# Fitting a helical minibinder to the sheet of ketosteroid isomerase

A tryptophan offers its broad ring on a β-sheet of the target, ketosteroid isomerase from Actinomycetes. Leucines lie nearby, and threonines, histidines and an arginine make other parts of the site more polar.

Target sequence: MQDITIRDWFESWRQLIVDVDYDKARTMFAPDVVGFGTYMRLVRGIDELENEQWRSIWGRIAEFRFDLDSMVTGTSDDKLTGWGLCLWTSTGYAENGTPFERPGRSTVLLTRSDVDQPWQAIHTHLSLVPGTPPRTFGPPPAG

Starting binder, 65 residues: MDEDEEFEELLSILIQQLAKEGYTAEEIAIAIDFAYDYYEEYMDDGDLSPAEIILYAYEYVKENL

All structures and outcomes here are computed predictions, untested by experiment. Changes are always in the binder, and the residues it touches belong to the target. The starting binder is the current lead until a design surpasses it.

## Design 1: A25D

A25, in helix 2, grazes target L109, T111 and I122. Following A25D, the modelled complex is far less stable. No reliable binding arrangement emerges, plausibly because a carboxylate is costly to strip of water beside this largely nonpolar patch.

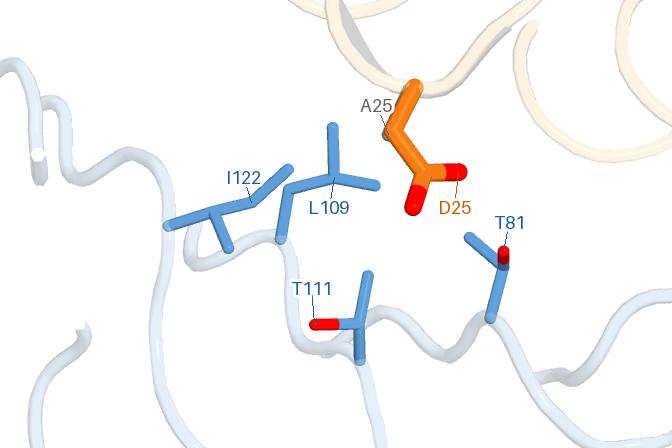
A25D, overlaid on the earlier pose near target L109, T111 and I122, with the old side chain gray, the new one orange and target residues blue. Only one of the repeated predictions is pictured each time, with dashes for its possible hydrogen bonds; the text counts only contacts that most of the models share.

## Design 2: A19E+A29L

A19 rests against target S76 and W83, and A29 against H123. This variant is predicted to reduce binding sharply. Its placement is uncertain; either larger side chain might crowd the interface.

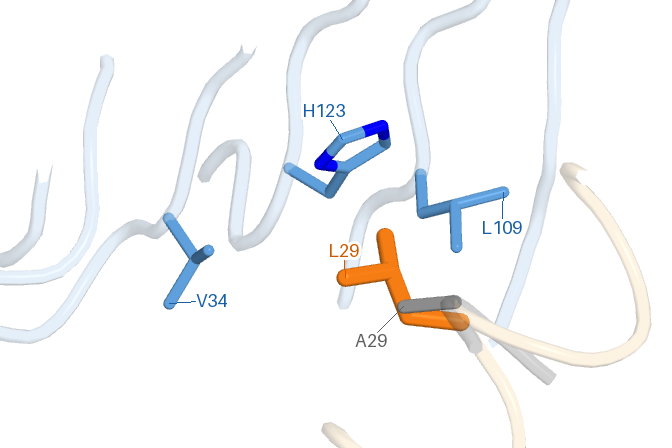
A29L beside target V34, L109 and H123.

## Design 3: E8D+A19E+D33E

E8 lies along target L85, C86 and L87, hydrogen bonding to their strand's backbone; A19 touches S76 and W83, and D33 hydrogen bonds to H123. Relative to the current lead, computed binding deteriorates greatly. Without a dependable pose, contacts cannot identify the cause.

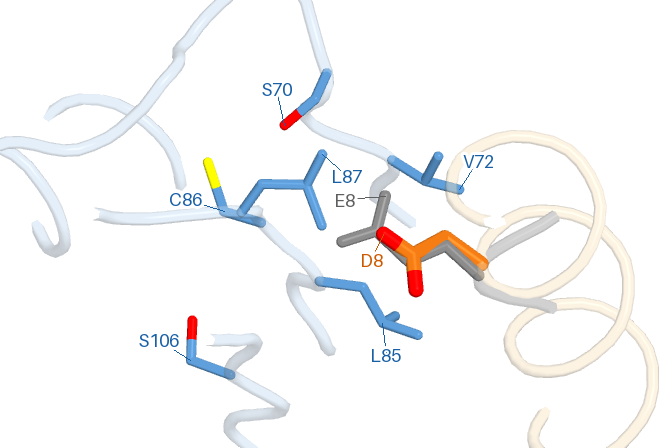
E8D near target L85, C86 and L87.

## Design 4: A25L+I28L+Y36F

A25 skims the patch around target I122, I28 meets L109, and Y36 leans on H125 while hydrogen bonding to T107. The variant's predicted affinity sinks below the current lead's.

L25 reaches target T81, T111 and I122, but L28 makes only glancing contact. The new phenylalanine touches R105 and H125 yet lacks a hydroxyl for T107. These losses may outweigh the added packing.

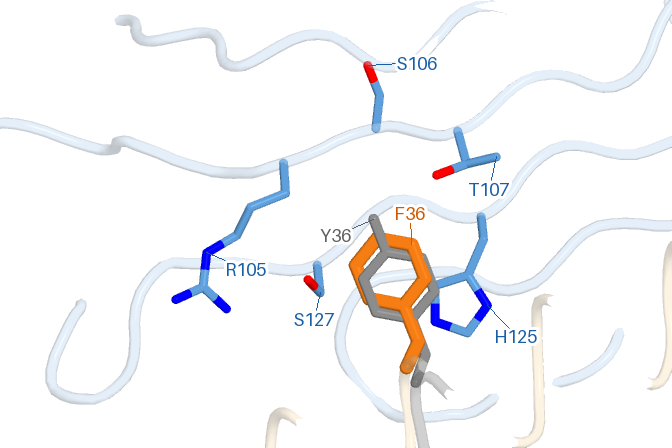
Y36F among target R105, T107 and H125.

## Design 5: E8L

E8, in helix 1, holds an acidic group against target L85, C86 and L87. Following E8L, the complex is predicted to be more stable, and this design becomes the current lead.

Leucine keeps those neighbours without the backbone hydrogen bonds. Binder I15, I32 and Y36 gain packing, while D33 loses its bond to target H123. A nonpolar side chain probably suits this leucine-rich strand because it covers the surface without burying a charge.

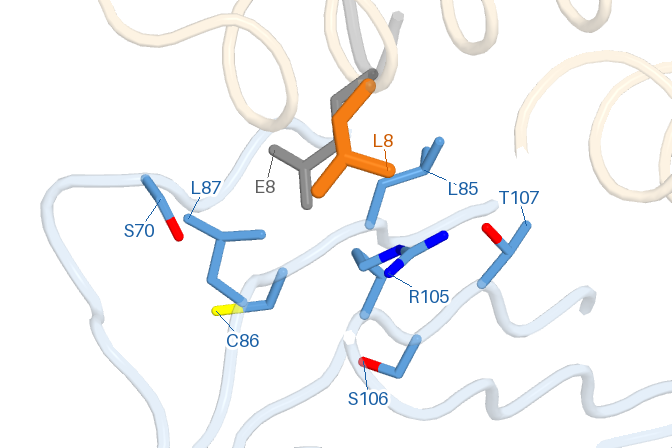
E8L against target L85, C86 and L87.

## Design 6: A29M+Y36V

A29 touches target H123, while Y36 engages R105, T107 and H125. The expected effect of the pair is to reduce binding. M29 adds contact with target V34, but V36 retains only H125, suggesting that valine is too short to replace the ring.

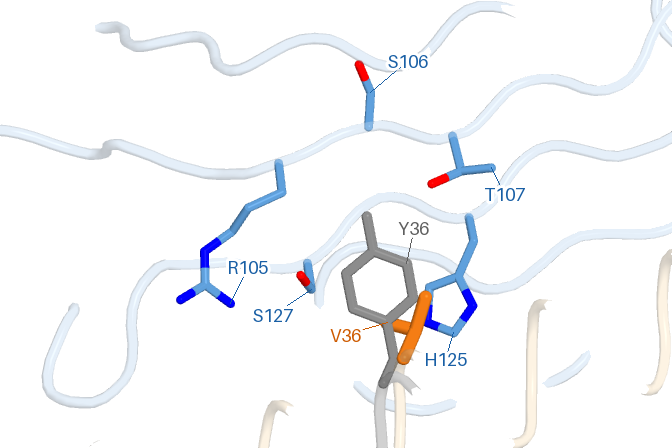
Y36V near target R105, T107 and H125.

## Design 7: L8I+S12K+Y36Q

L8 covers target L85 through L87, S12 meets V72 and L85, and Y36 spans R105, T107 and H125. Predicted binding deteriorates severely. No convincing pose remains; altered branching, a bulky lysine or the missing ring could each contribute.

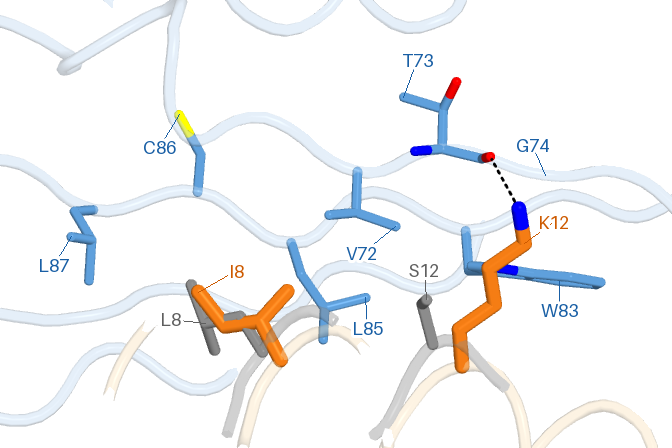
L8I+S12K beside target V72, W83, L85 and L87.

## Design 8: D4I+L11F+A19L

D4 touches target L87 and forms a salt bridge with R105; L11 contacts L85, and A19 contacts W83. Modelled affinity falls far below the current lead's.

All the replacements find packing partners, but I4 cannot pair with target R105. That loss may contribute, though the contacts do not clearly explain so large a drop.

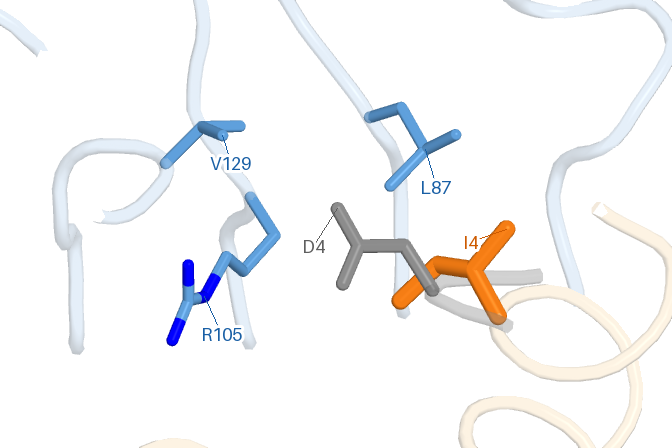
D4I near target L87, R105 and V129.

## Design 9: E5D+D33L

E5 sits near the like-charged target D67, and D33 rests on target F36. Following E5D+D33L, the computed complex is much less stable. The binder has no trustworthy placement, perhaps because position 33 needs a polar group beside the target's histidines, although E5D could also matter.

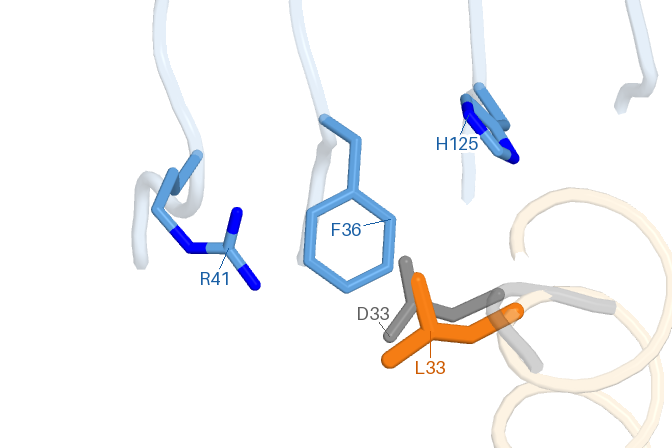
D33L beside target F36, R41 and H125.

## Design 10: Y36T+E40Q

Y36 contacts target R105, T107 and H125; E40 pairs with R105 and hydrogen bonds to S127. Together the changes are predicted to reduce binding.

T36 keeps only target H125, and Q40 meets the L128 backbone and P130. Losing both the ring and the salt bridge beside R105 is a likely cost.

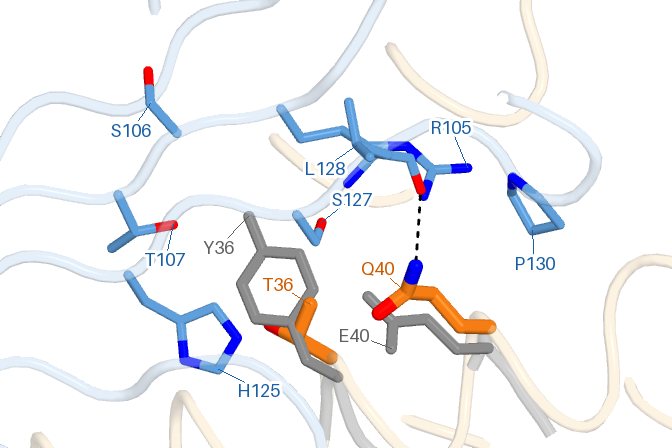
Y36T+E40Q near target R105, H125, L128 and P130.

## Design 11: Q16R+E40D+D44E

Q16 lies on target W83, E40 engages R105 and S127, and D44 has no consistent partner. Predicted binding improves, so all three changes join E8L in the current lead.

R16 stays on target W83 and adds a hydrogen bond to the T75 backbone. D40 preserves the R105 salt bridge and touches P130, E44 remains free, and binder D4 loses its own bridge to R105. Arginine's reach may help, but its contribution is not isolated.

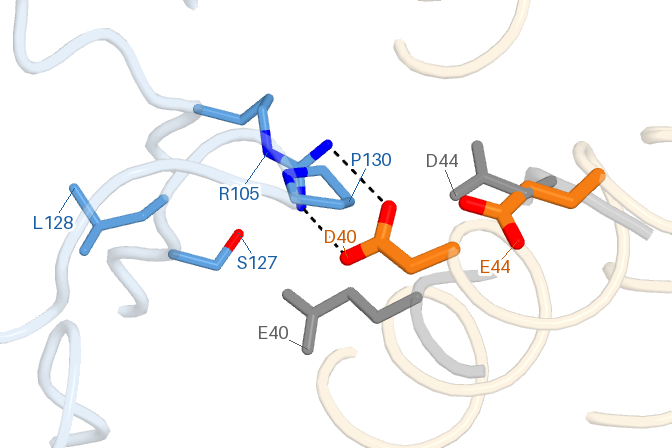
E40D+D44E with target R105, S127 and P130.

## Design 12: E26I+Y36I+D40Y

E26 and D40 form salt bridges with target R44 and R105, respectively, and Y36 hydrogen bonds to T107. Expected affinity drops far below the current lead's. No pose is well supported, conceivably because none of the replacements can reproduce those interactions.

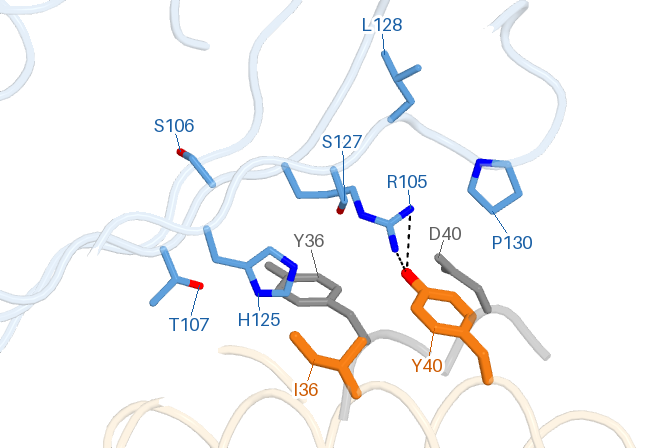
Y36I+D40Y among target R105, T107, H125 and P130.

## Design 13: I13Q+A19D+S49K

A19 now only brushes target W83, while I13 and the loop residue S49 lack lasting contacts. Following these changes, the modelled complex is about equally stable, and the current lead stays. D19 settles against W83 and the other two remain unengaged, suggesting tolerant positions.

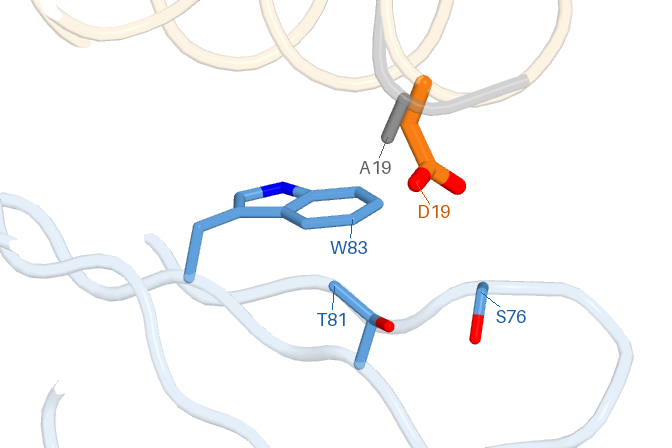
A19D beside target S76, T81 and W83.

## Design 14: L8N+A19Q+I32T

L8 covers target L85 through L87, A19 grazes W83, and I32 contacts T107 and H125. This combination reduces predicted binding.

Q19 meets target S76 and W83, but N8 keeps only L85 and T32 scarcely reaches H123. Thinner nonpolar coverage of the sheet is the likely problem.

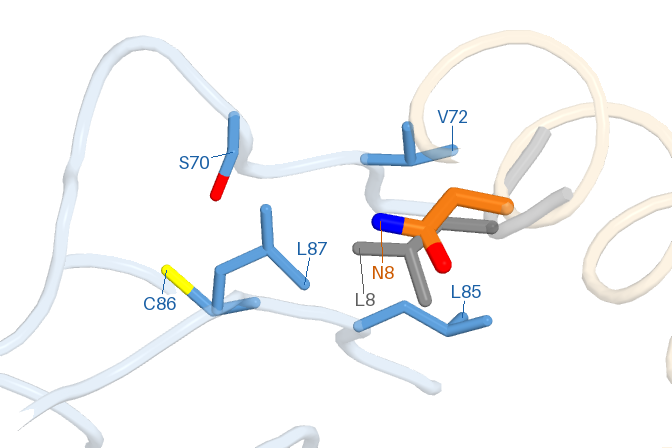
L8N near target L85, C86 and L87.

## Design 15: A19D

A19 sits at the fringe of target W83. With A19D alone, computed binding is essentially unchanged, and the change is not kept. Aspartate lightly touches target S76, T81 and W83, so its charge can probably remain in water.

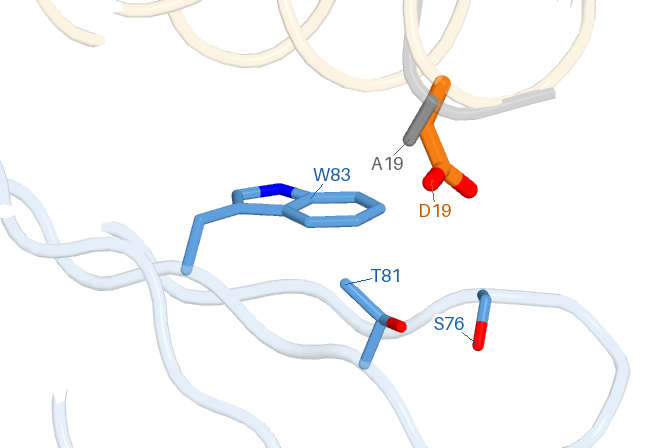
A19D with target S76, T81 and W83.

## Design 16: R16Q+E26R

R16 engages target T75 and W83, and E26 pairs with target R44. Predicted affinity sinks below the current lead's.

Q16 keeps W83 but loses the backbone bond, and R26 puts positive charge beside R44. Either could account for the decline, which occurs even though binder D4 regains its salt bridge.

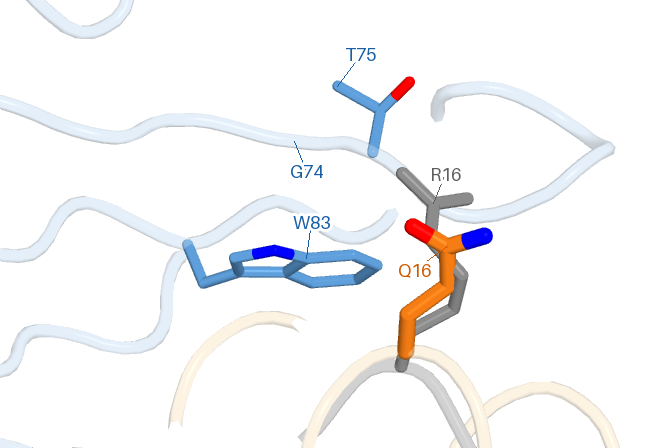
R16Q beside target G74, T75 and W83.

## Design 17: M1P+A19D

M1 has no regular partner, and A19 skims target W83. Following M1P+A19D, the complex is predicted to be about as stable, leaving the current lead in place. D19 rests on W83, while P1 makes no lasting contact, which may explain why it is tolerated.

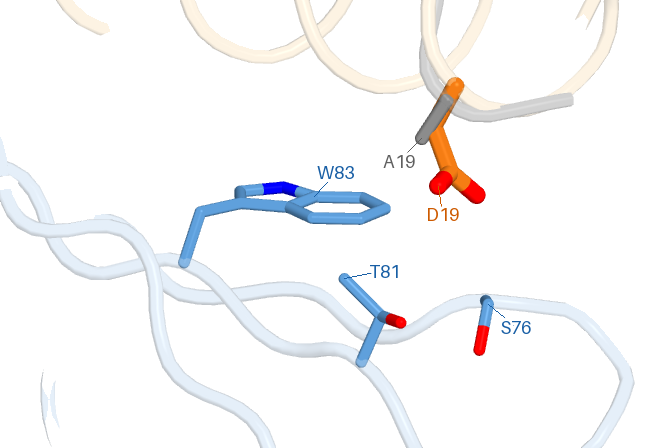
A19D near target S76, T81 and W83.

## Design 18: Y38V+Y39F

Y38 has no persistent contact, and Y39 just reaches target R105. The pair does essentially nothing to modelled binding and is not adopted. The replacements behave like their predecessors. Binder Y36 loses its hydrogen bond to T107, suggesting that this bond alone is not decisive.

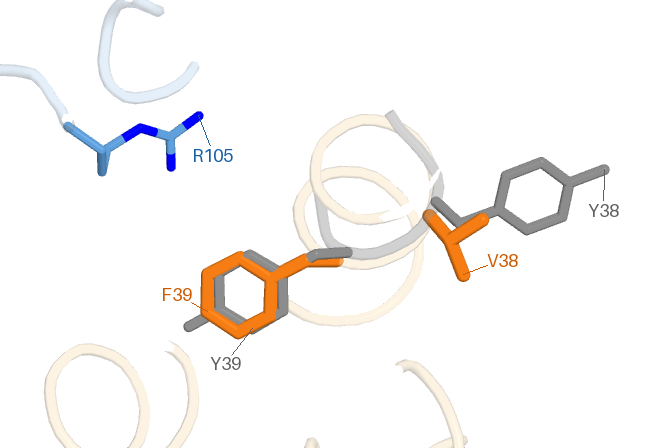
Y38V+Y39F with target R105.

## Design 19: A25L+Y36H

A25 touches target I122; Y36 lies against R105 and H125 and hydrogen bonds to T107. Predicted binding improves, and both changes enter the current lead.

L25 extends to target T81, while H36 preserves tyrosine's interactions and adds packing against T107. Binder D33 regains its H123 bond, though E26 loses its salt bridge. A25L also appeared in the less favorable design 4, so its companions evidently matter, and neither change earns sole credit here.

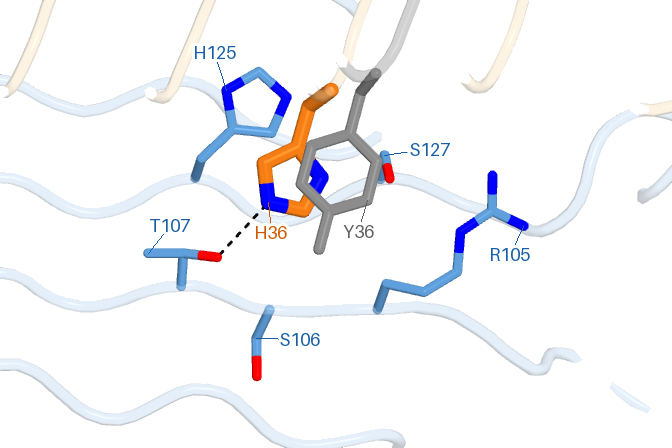
Y36H among target R105, T107 and H125.

## What the target wants

Design 19 is the best overall, carrying E8L+Q16R+A25L+Y36H+E40D+D44E, and is predicted to bind far better than the start.

Final sequence: MDEDEEFLELLSILIRQLAKEGYTLEEIAIAIDFAHDYYDEYMEDGDLSPAEIILYAYEYVKENL

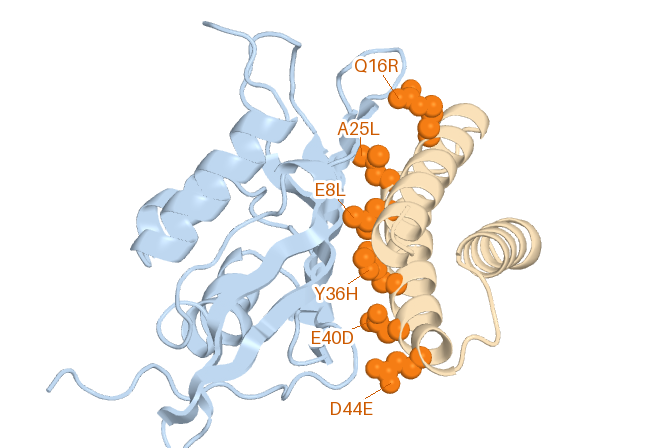
The final complex, with the target pale blue, the binder pale orange and side chains that differ from the start as orange spheres.

The predictions favor nonpolar coverage of the sheet. The clearest case is leucine at binder position 8, over target L85 through L87. Binder L11 and I15 continue that surface across L85 and W83, while L25, I28 and I32 cover the region of I122, L109 and T107.

They also favor matched polar groups, although this evidence comes from combined changes: arginine at 16 for target W83 and the T75 backbone, aspartate at 33 for H123 and H125, a hydrogen-bonding ring at 36 for T107 and its neighbours, and an acid at 40 for R105. Position 19 accepts alanine or aspartate.

The predictions argue most directly against aspartate at 25. They also disfavor combinations that enlarge A29, remove the ring at 36, make positions 8 and 32 polar, or exchange interface acids for hydrophobic side chains.